# Antibody side chains against a helix-turn-helix DNA binding protein

The target was a helix-turn-helix DNA binding protein, or one domain of it: MSDNEEHAERRPRWATKAEAAQHLGVHPNTVTRWANDGRITTYHFGPRLIRFDLNEIDAMGTAAAVRRS

The starting antibody Fv, numbered sequentially along each chain, was: VH: QVQLQQSGPRLVRPSQTLSLTCAISGDSVSNTEYMWSWIRQSPSRGLEWLGRTSYYGRWQNDYAVSVKSRITVNPDTSRNQFTLQLNSVTPEDTALYYCARVKDNDDSLPGQYFDYWGQGTLVTVSS VL: QSALTQPASVSGSPGQSITISCTGTSSNFGSSYSVNWYQQHPDKAPKVLLYEVNRRASGVSSRFSGSKSGNTASLTISGLQAEDQADYHCSSVTSSNLHVFGGGTKLTVL

In silico complex, binder last:
């Protein structure tokens, strides 16, 4: 009777840099800048294969909106 | 096969505005996959990136700190070209000017490089 | 006074290998995969040889290879040929998405 599988938005929704940019409504250069600043997490699947987790990004936006006040 | 064809005057007087045009064939200036840059080359400074324009839902411009107060890069979708304007030129702005397309590799941070270049325009700033 | 430092010139004989260095700082050399190399023949525009340190552009011979360690990147040309005589430029992208270049290296093939 683990309760956790019902609340799990824990599986990633992998996106490329361009897909993350489109999802966020920003330029891909902004995704790069935010990744370099540590504002979003860059996942490395190999030495030259990066992805972003859109579910993590969405959760970050929700947490930021609550925190603002 | 993308080609970048440059045009513009080769002699500009000090304090005037340098204006150059880069016409694009084989691609669109509004293609969201690419960005469009101006770069110059001189014996004393080598290659120097000046700025870029790019379209991603809206136009965004980025400029090198050294020229930021004097530079404008303008896209023109109807003519499929982009221009460089550099105001208040001095003899230090004498250089060979290039336009170039920026390729951004979606699997890398950062993944940007100049994959196509114009033929170059030598601009002399002289009194 | 270029943002990245390259030797002004290097030379080699046909069949030899040569290496051109490119040195930056932690602030302007970007990530491990930010270094690009361009070849420029006299009176021609530059063309990309390598991007992301060691990836060859389309049509570029496997004689061209790249590496990076710390703040120093290297372009190696093996089996030197007369047509390799050109200027070679390194570049990087800063964390603010600005491009910087080295001063360029003139390669002479003897």
């Amino acid at each position: 009777m683990s309760d956790n599988e019902e609340h799990a938005e824990r599986r990633p929704r992998w996106a490329t840099k361009a897909e993350a940019a489109q999802h966020l409504g920003v330029h891909p250069n902004t995704v790069t800048r935010w990744a370099n600043d540590g504002r979003i997490t860059t996942y490395h699947f190999g030495p030259r294969l990066i992805r972003f987790d859109l579910n993590e990004i969405d959760a970050m936006g929700t947490a930021a909106a609550v925190r603002r006040s | 096969q993308v080609q970048l064809q440059q045009s513009g005057p080769r002699l500009v007087r000090p304090s005037q505005t340098l204006s150059l045009t880069c016409a694009i064939s084989g691609d669109s200036v509004s293609n969201t996959e690419y960005m469009w840059s101006w770069i110059r080359q001189s014996p004393s400074r080598g290659l120097e990136w000046l700025g870029r324009t790019s379209y991603y839902g809206r136009w965004q411009n980025d400029y090198a700190v050294s020229v930021k107060s004097r530079i404008t890069v303008n896209p023109d979708t109807s003519r499929n070209q982009f221009t460089l304007q550099l105001n208040s030129v001095t003899p230090e702005d004498t250089a060979l000017y290039y336009c170039a397309r920026v390729k951004d590799n979606d699997d890398s941070l950062p993944g940007q490089y100049f994959d196509y270049w114009g033929q170059g325009t030598l601009v002399t700033v002289s009194s | 006074q270029s943002a990245l430092t390259q030797p002004a010139s290097v030379s080699g004989s046909p069949g030899q290998s040569i290496t051109i260095s490119c040195t930056g700082t932690s602030s302007n050399f970007g990530s491990s995969y930010s270094v690009n190399w361009y070849q420029q023949h006299p009176d021609k525009a530059p063309k990309v040889l390598l991007y992301e340190v060691n990836r060859r552009a389309s049509g570029v011979s496997s004689r061209f290879s790249g590496s990076k360690s710390g703040n120093t990147a290297s372009l190696t040309i093996s089996g030197l040929q007369a047509e390799d005589q050109a200027d070679y430029h390194c570049s990087s992208v800063t964390s603010s998405n600005l491009h910087v270049f080295g001063g360029g290296t003139k390669l002479t093939v003897l």

All structures and binding outcomes here were predicted by computer, and none was measured experimentally.

## The heavy-chain loops CDR-H3 and CDR-H2

The first variant, S to P at position H:108, was a far poorer predicted binder. (H: and L: mark the antibody's heavy and light chains; target residues have no prefix.) In CDR-H3, the backbone of H:S108 had hydrogen-bonded to target K17, but the variant could not be placed reliably on the target. Proline lacks an amide hydrogen and restricts the backbone, so it may have distorted the loop. The parent sequence, meaning the best design so far, stayed unchanged.

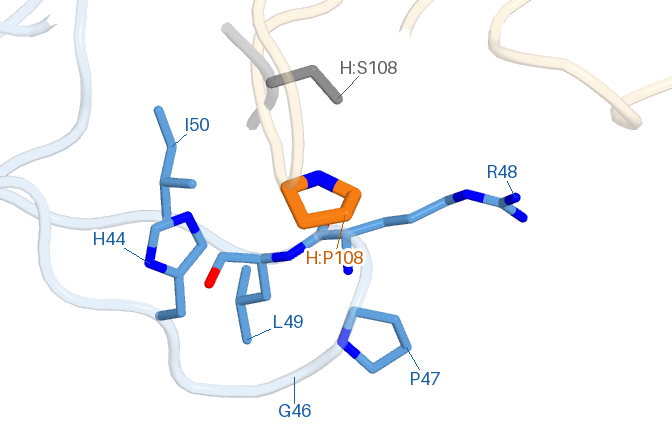
S to P at H:108, overlaid on the parent's pose near target P47, R48, L49 and I50, with the old side chain gray, the new one orange and the target blue. These views use one predicted model apiece and draw its polar contacts as dashes; a bond that most other predictions lack is treated as absent in the text.

Changing L to D at position H:109 was predicted to impair binding severely. The leucine had rested against target T32, T42 and I50, whereas no dependable binding mode emerged with aspartate. A short, charged side chain probably could neither fill this partly nonpolar site nor repay the cost of leaving water.

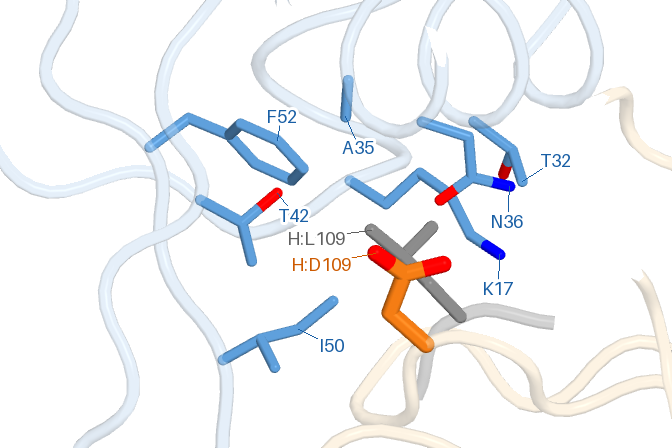
L to D at H:109, with target residues including T32, T42 and I50.

In CDR-H2, R to Q at position H:52 was predicted to be damaging. The arginine had only grazed target N29, and the variant's placement was uncertain. Glutamine is shorter and uncharged, but so marginal a contact does not explain the loss.

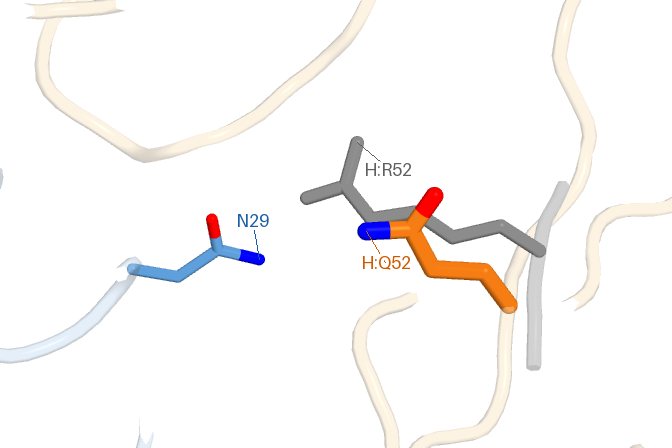
R to Q at H:52, beside target N29.

The substitution of L to K at position H:109 gave a much poorer predicted binder. No trustworthy complex was obtained to compare with leucine's packing on target T32, T42 and I50. Lysine has a long hydrocarbon stem, but its charged tip seemed as unwelcome here as aspartate's opposite charge.

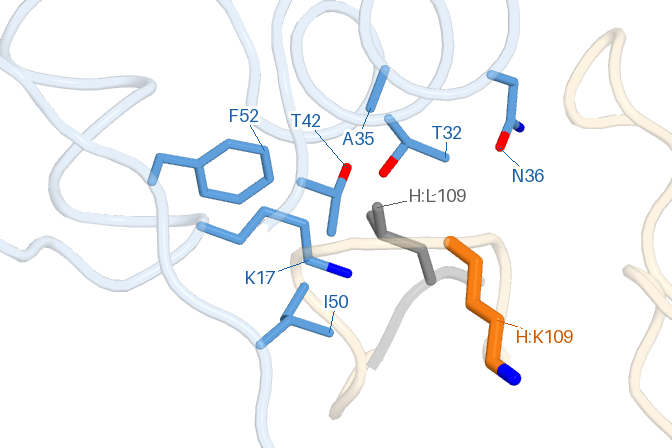
L to K at H:109, overlaid on the parent's pose among target T32, A35, T42 and I50.

A variant with L to Q at position H:109 was predicted to be severely impaired in binding, and its orientation on the target was unresolved. Glutamine is neutral and close to leucine in size, so charge alone could not account for the losses here. The site between target T32, T42 and I50 appeared to need a hydrophobic side chain.

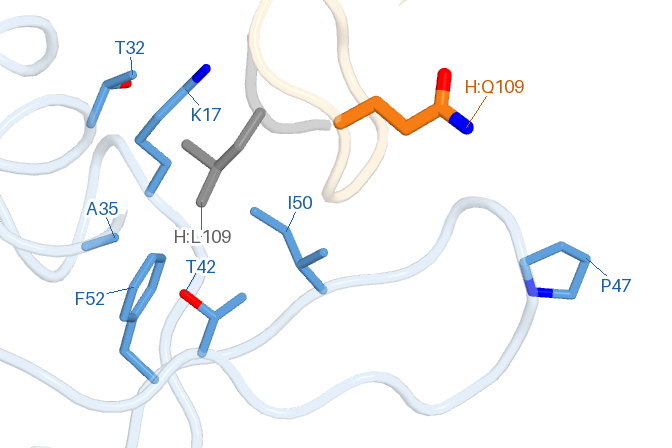
L to Q at H:109, superimposed on the parent's pose near target T32, T42, I50 and F52.

## The target surface from T16 to N29

Substituting D to T at position H:106 was predicted to impair binding. The aspartate had nestled against target T16, K17 and A18, hydrogen-bonding to T16 and to the backbone of K17 and A18. Exposed amides at the start of a helix suit a carboxylate, and neutral threonine probably capped them less well, although the variant's model was too uncertain to show this.

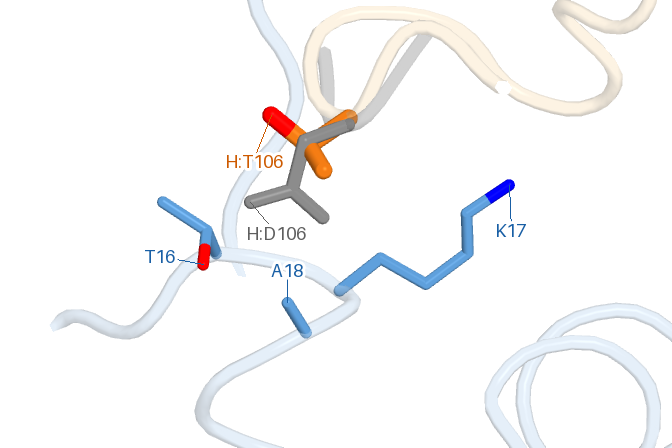
D to T at H:106, with target T16, K17 and A18.

S to D at position H:54 was predicted to be tolerated, leaving binding about the same. Serine had both touched and hydrogen-bonded to target H27; aspartate kept the packing but bonded to N29 instead. Elsewhere, the backbone of H:T32 bonded to H27, and H:D62 formed a salt bridge with R33. H:Y56 gained contact with G25 but lost A18, A21 and P28. These gains and losses may have cancelled, and the parent sequence kept serine.

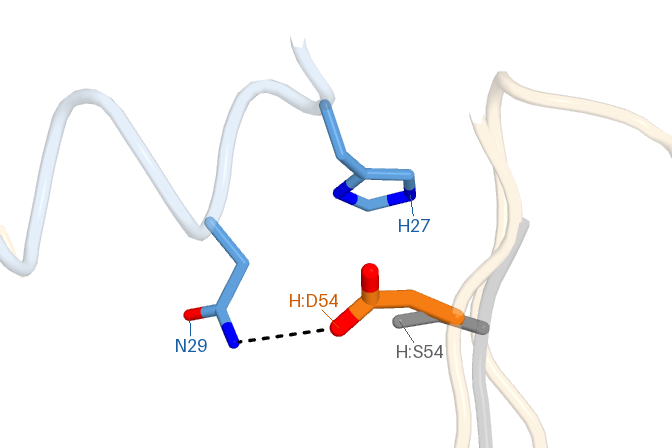
S to D at H:54, with the parent overlaid on the variant's pose beside target H27 and N29.

Y to L at position H:56 was predicted to be highly damaging. The tyrosine had lain across target A21, V26, H27 and P28 and hydrogen-bonded to the backbone of A18. With leucine, no convincing arrangement was found. Hydrophobicity alone seemed insufficient for a surface that had accommodated a broad ring and its hydroxyl.

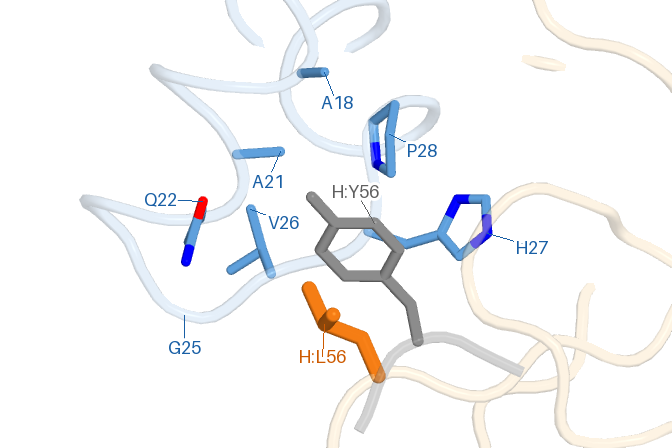
Y to L at H:56, with target residues including A18, A21, V26, H27 and P28.

## CDR-H3 and the loops around it

With P to F at position H:110, the antibody became a far better predicted binder. Proline had made no lasting contact, whereas phenylalanine lay against T32 and N36 on a target helix. Its neighbour H:L109 gained a backbone hydrogen bond to T32 and exchanged packing on T42 for A35. Meanwhile H:N105 lost its backbone bond to K17, and L:N97 its packing on N29. The ring probably helped by covering unused helix surface, and removing proline may also have let the loop settle. This variant became the parent sequence.

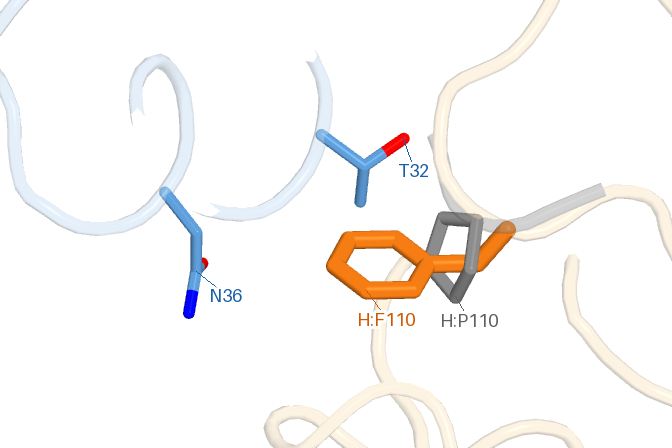
P to F at H:110, with target T32 and N36.

On that background, S to T at position H:54 yielded a poorer predicted binder. Threonine preserved the hydrogen bond to target H27 and added packing against it, while H:Y56 moved its hydrogen bond from the backbone of A18 to that of Q22. Since aspartate had been tolerated in the earlier parent sequence, the difficulty may have been threonine's branching close to the backbone, rather than size alone.

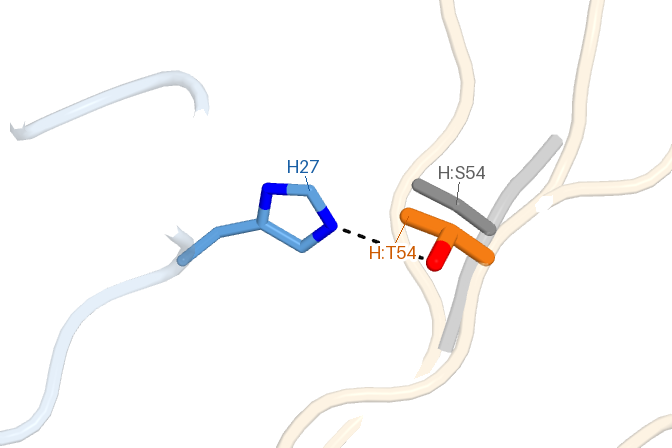
S to T at H:54, beside target H27.

In CDR-L2, R to K at position L:55 was predicted to impair binding. The arginine had sat near target R48 despite their like charges, and lysine made no persistent contact. L:V53 gained packing on R48 and H:L109 a backbone bond to K17, but L:Y33 lost P47 and R48, and H:Y56 its bond to A18. Those losses may have outweighed any relief from repulsion.

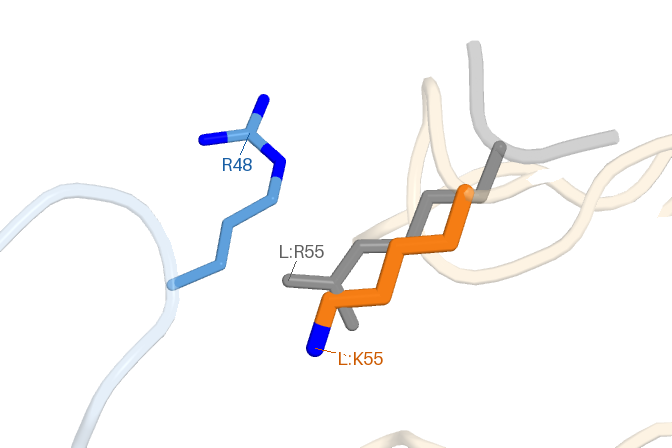
R to K at L:55, beside target R48.

The variant carrying R to H at position H:52 was a poorer predicted binder. Both residues merely brushed target N29. Elsewhere, H:F110 lost N36 and L:Y33 lost P47 and R48, although H:L109 gained a backbone bond to K17 and L:N97 packed against N29. Together with the glutamine result, this suggested an indirect role for arginine that its own contacts did not reveal.

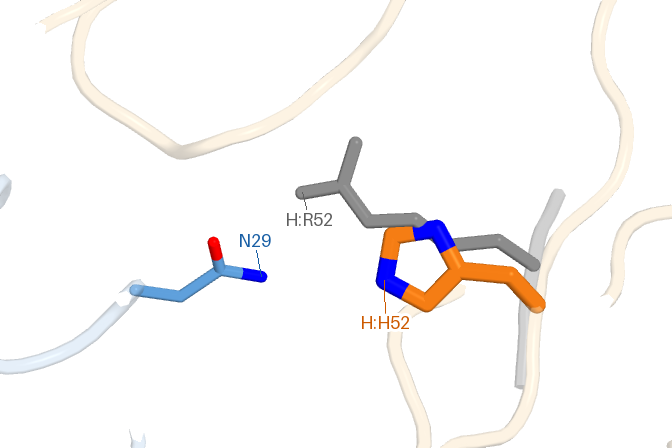
R to H at H:52, beside target N29.

F to H at position H:110 was predicted to be damaging. Histidine hydrogen-bonded to target N36 in place of phenylalanine's packing on T32 and N36. L:N97 gained contacts with N29, while L:Y33 parted from P47 and R48. A larger, nonpolar ring apparently served this helix face better than a polar one, so phenylalanine stayed.

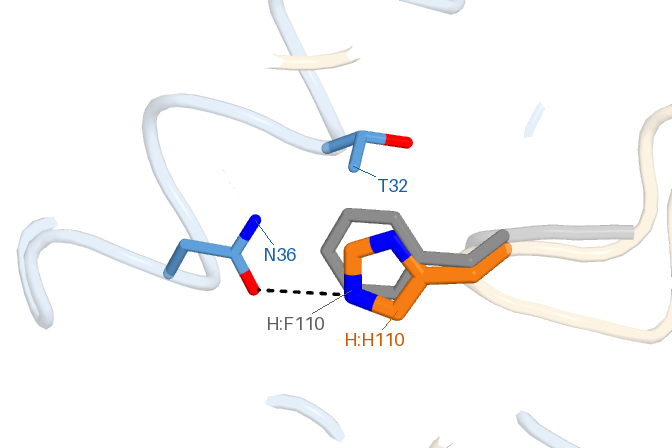
F to H at H:110, with target T32 and N36.

## The target strand around I50

Changing D to I at position H:107 produced a far poorer predicted binder. Aspartate had packed against target L49, paired backbone to backbone with I50 and formed a salt bridge with R51. Isoleucine touched only R48. H:D106 took over the bond to I50 but gave up its bonds to T16 and A18 and its packing on K17. New bonds from H:Y56 to Q22 and from H:L109 to K17 evidently did not compensate. The salt bridge may have held the loop in register with the strand.

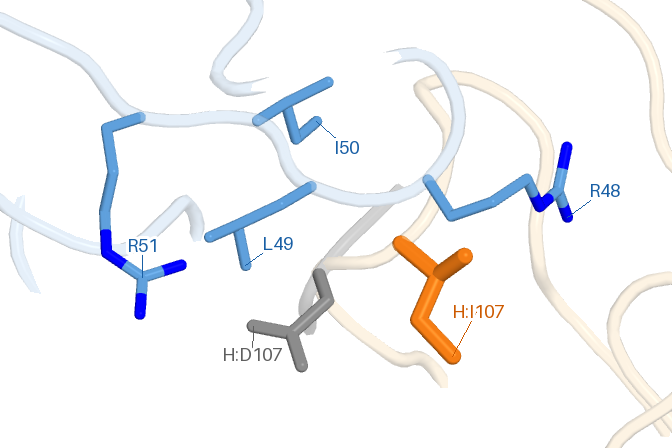
D to I at H:107, with target R48, L49, I50 and R51.

## CDR-L3 and the target helix around R33

N to L at position L:97 was predicted to be advantageous. Asparagine had hydrogen-bonded to target N29, whereas leucine spread across N29, T32 and R33. The framework residue H:D62 gained a salt bridge with R33, which also came near the like-charged H:R52, and L:S95 lost a backbone bond to N36. Leucine probably suited the carbon-rich parts of these polar side chains, and the new salt bridge may have contributed. The substitution joined H:F110 in the parent sequence.

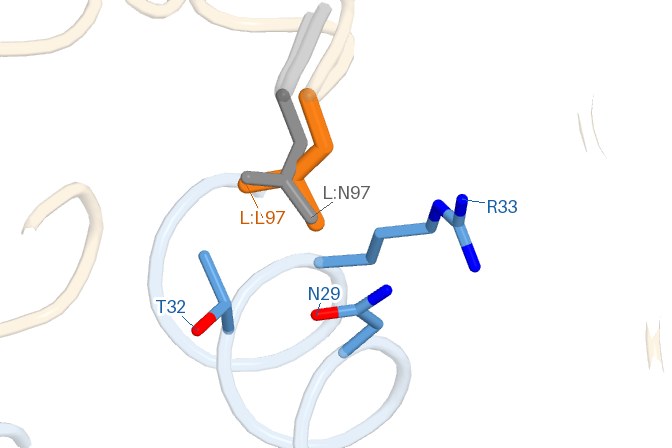
N to L at L:97, with target N29, T32 and R33.

L to E at position L:97 was predicted to impair binding greatly. Glutamate still lay against target N29 and T32, and it replaced packing on R33 with a salt bridge and a bond to that residue's backbone. H:L109 also gained a backbone bond to K17. However, R33 was no longer paired with H:D62 or close to H:R52. The variant may simply have traded one salt bridge for another while partly burying a charge, though the contacts do not fully explain so large a loss.

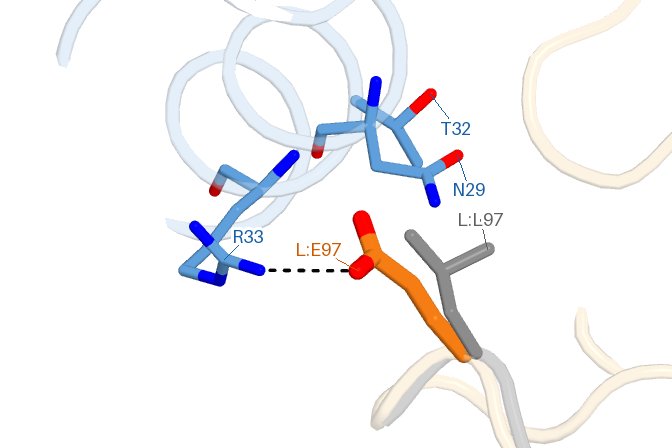
L to E at L:97, with target N29, T32 and R33.

## The interface as a whole

The best design combined P to F at position H:110 with N to L at position L:97. It was a far better predicted binder than the starting antibody, and its interface was modelled with confidence.

Its sequence was: VH: QVQLQQSGPRLVRPSQTLSLTCAISGDSVSNTEYMWSWIRQSPSRGLEWLGRTSYYGRWQNDYAVSVKSRITVNPDTSRNQFTLQLNSVTPEDTALYYCARVKDNDDSLFGQYFDYWGQGTLVTVSS VL: QSALTQPASVSGSPGQSITISCTGTSSNFGSSYSVNWYQQHPDKAPKVLLYEVNRRASGVSSRFSGSKSGNTASLTISGLQAEDQADYHCSSVTSSLLHVFGGGTKLTVL

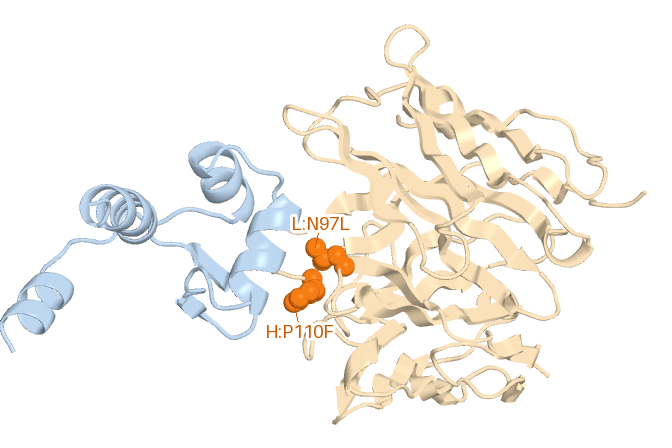
The whole final complex, with the target pale blue, the antibody pale orange and the side chains that differ from the start as orange spheres.

Against this target, the predictions favor nonpolar cover for the helix running from N29 to N36. That means leucine at H:109 reaching between T32, A35 and the strand residue I50, phenylalanine at H:110 over T32 and N36, and leucine at L:97 along N29, T32 and R33. Around that patch they favor aspartate at H:106 for the helix start at T16 to A18, aspartate at H:107 for R51, and tyrosine at H:56 across A21 and V26 to P28. They also favor keeping arginine at H:52 and L:55, for less obvious reasons.

The models argue against proline at H:108, threonine at H:54, loss of the H:56 ring and removal of the acid at H:106 or H:107. They also disfavor polar or charged side chains at H:109, H:110 and L:97, even where these offer a new hydrogen bond or salt bridge.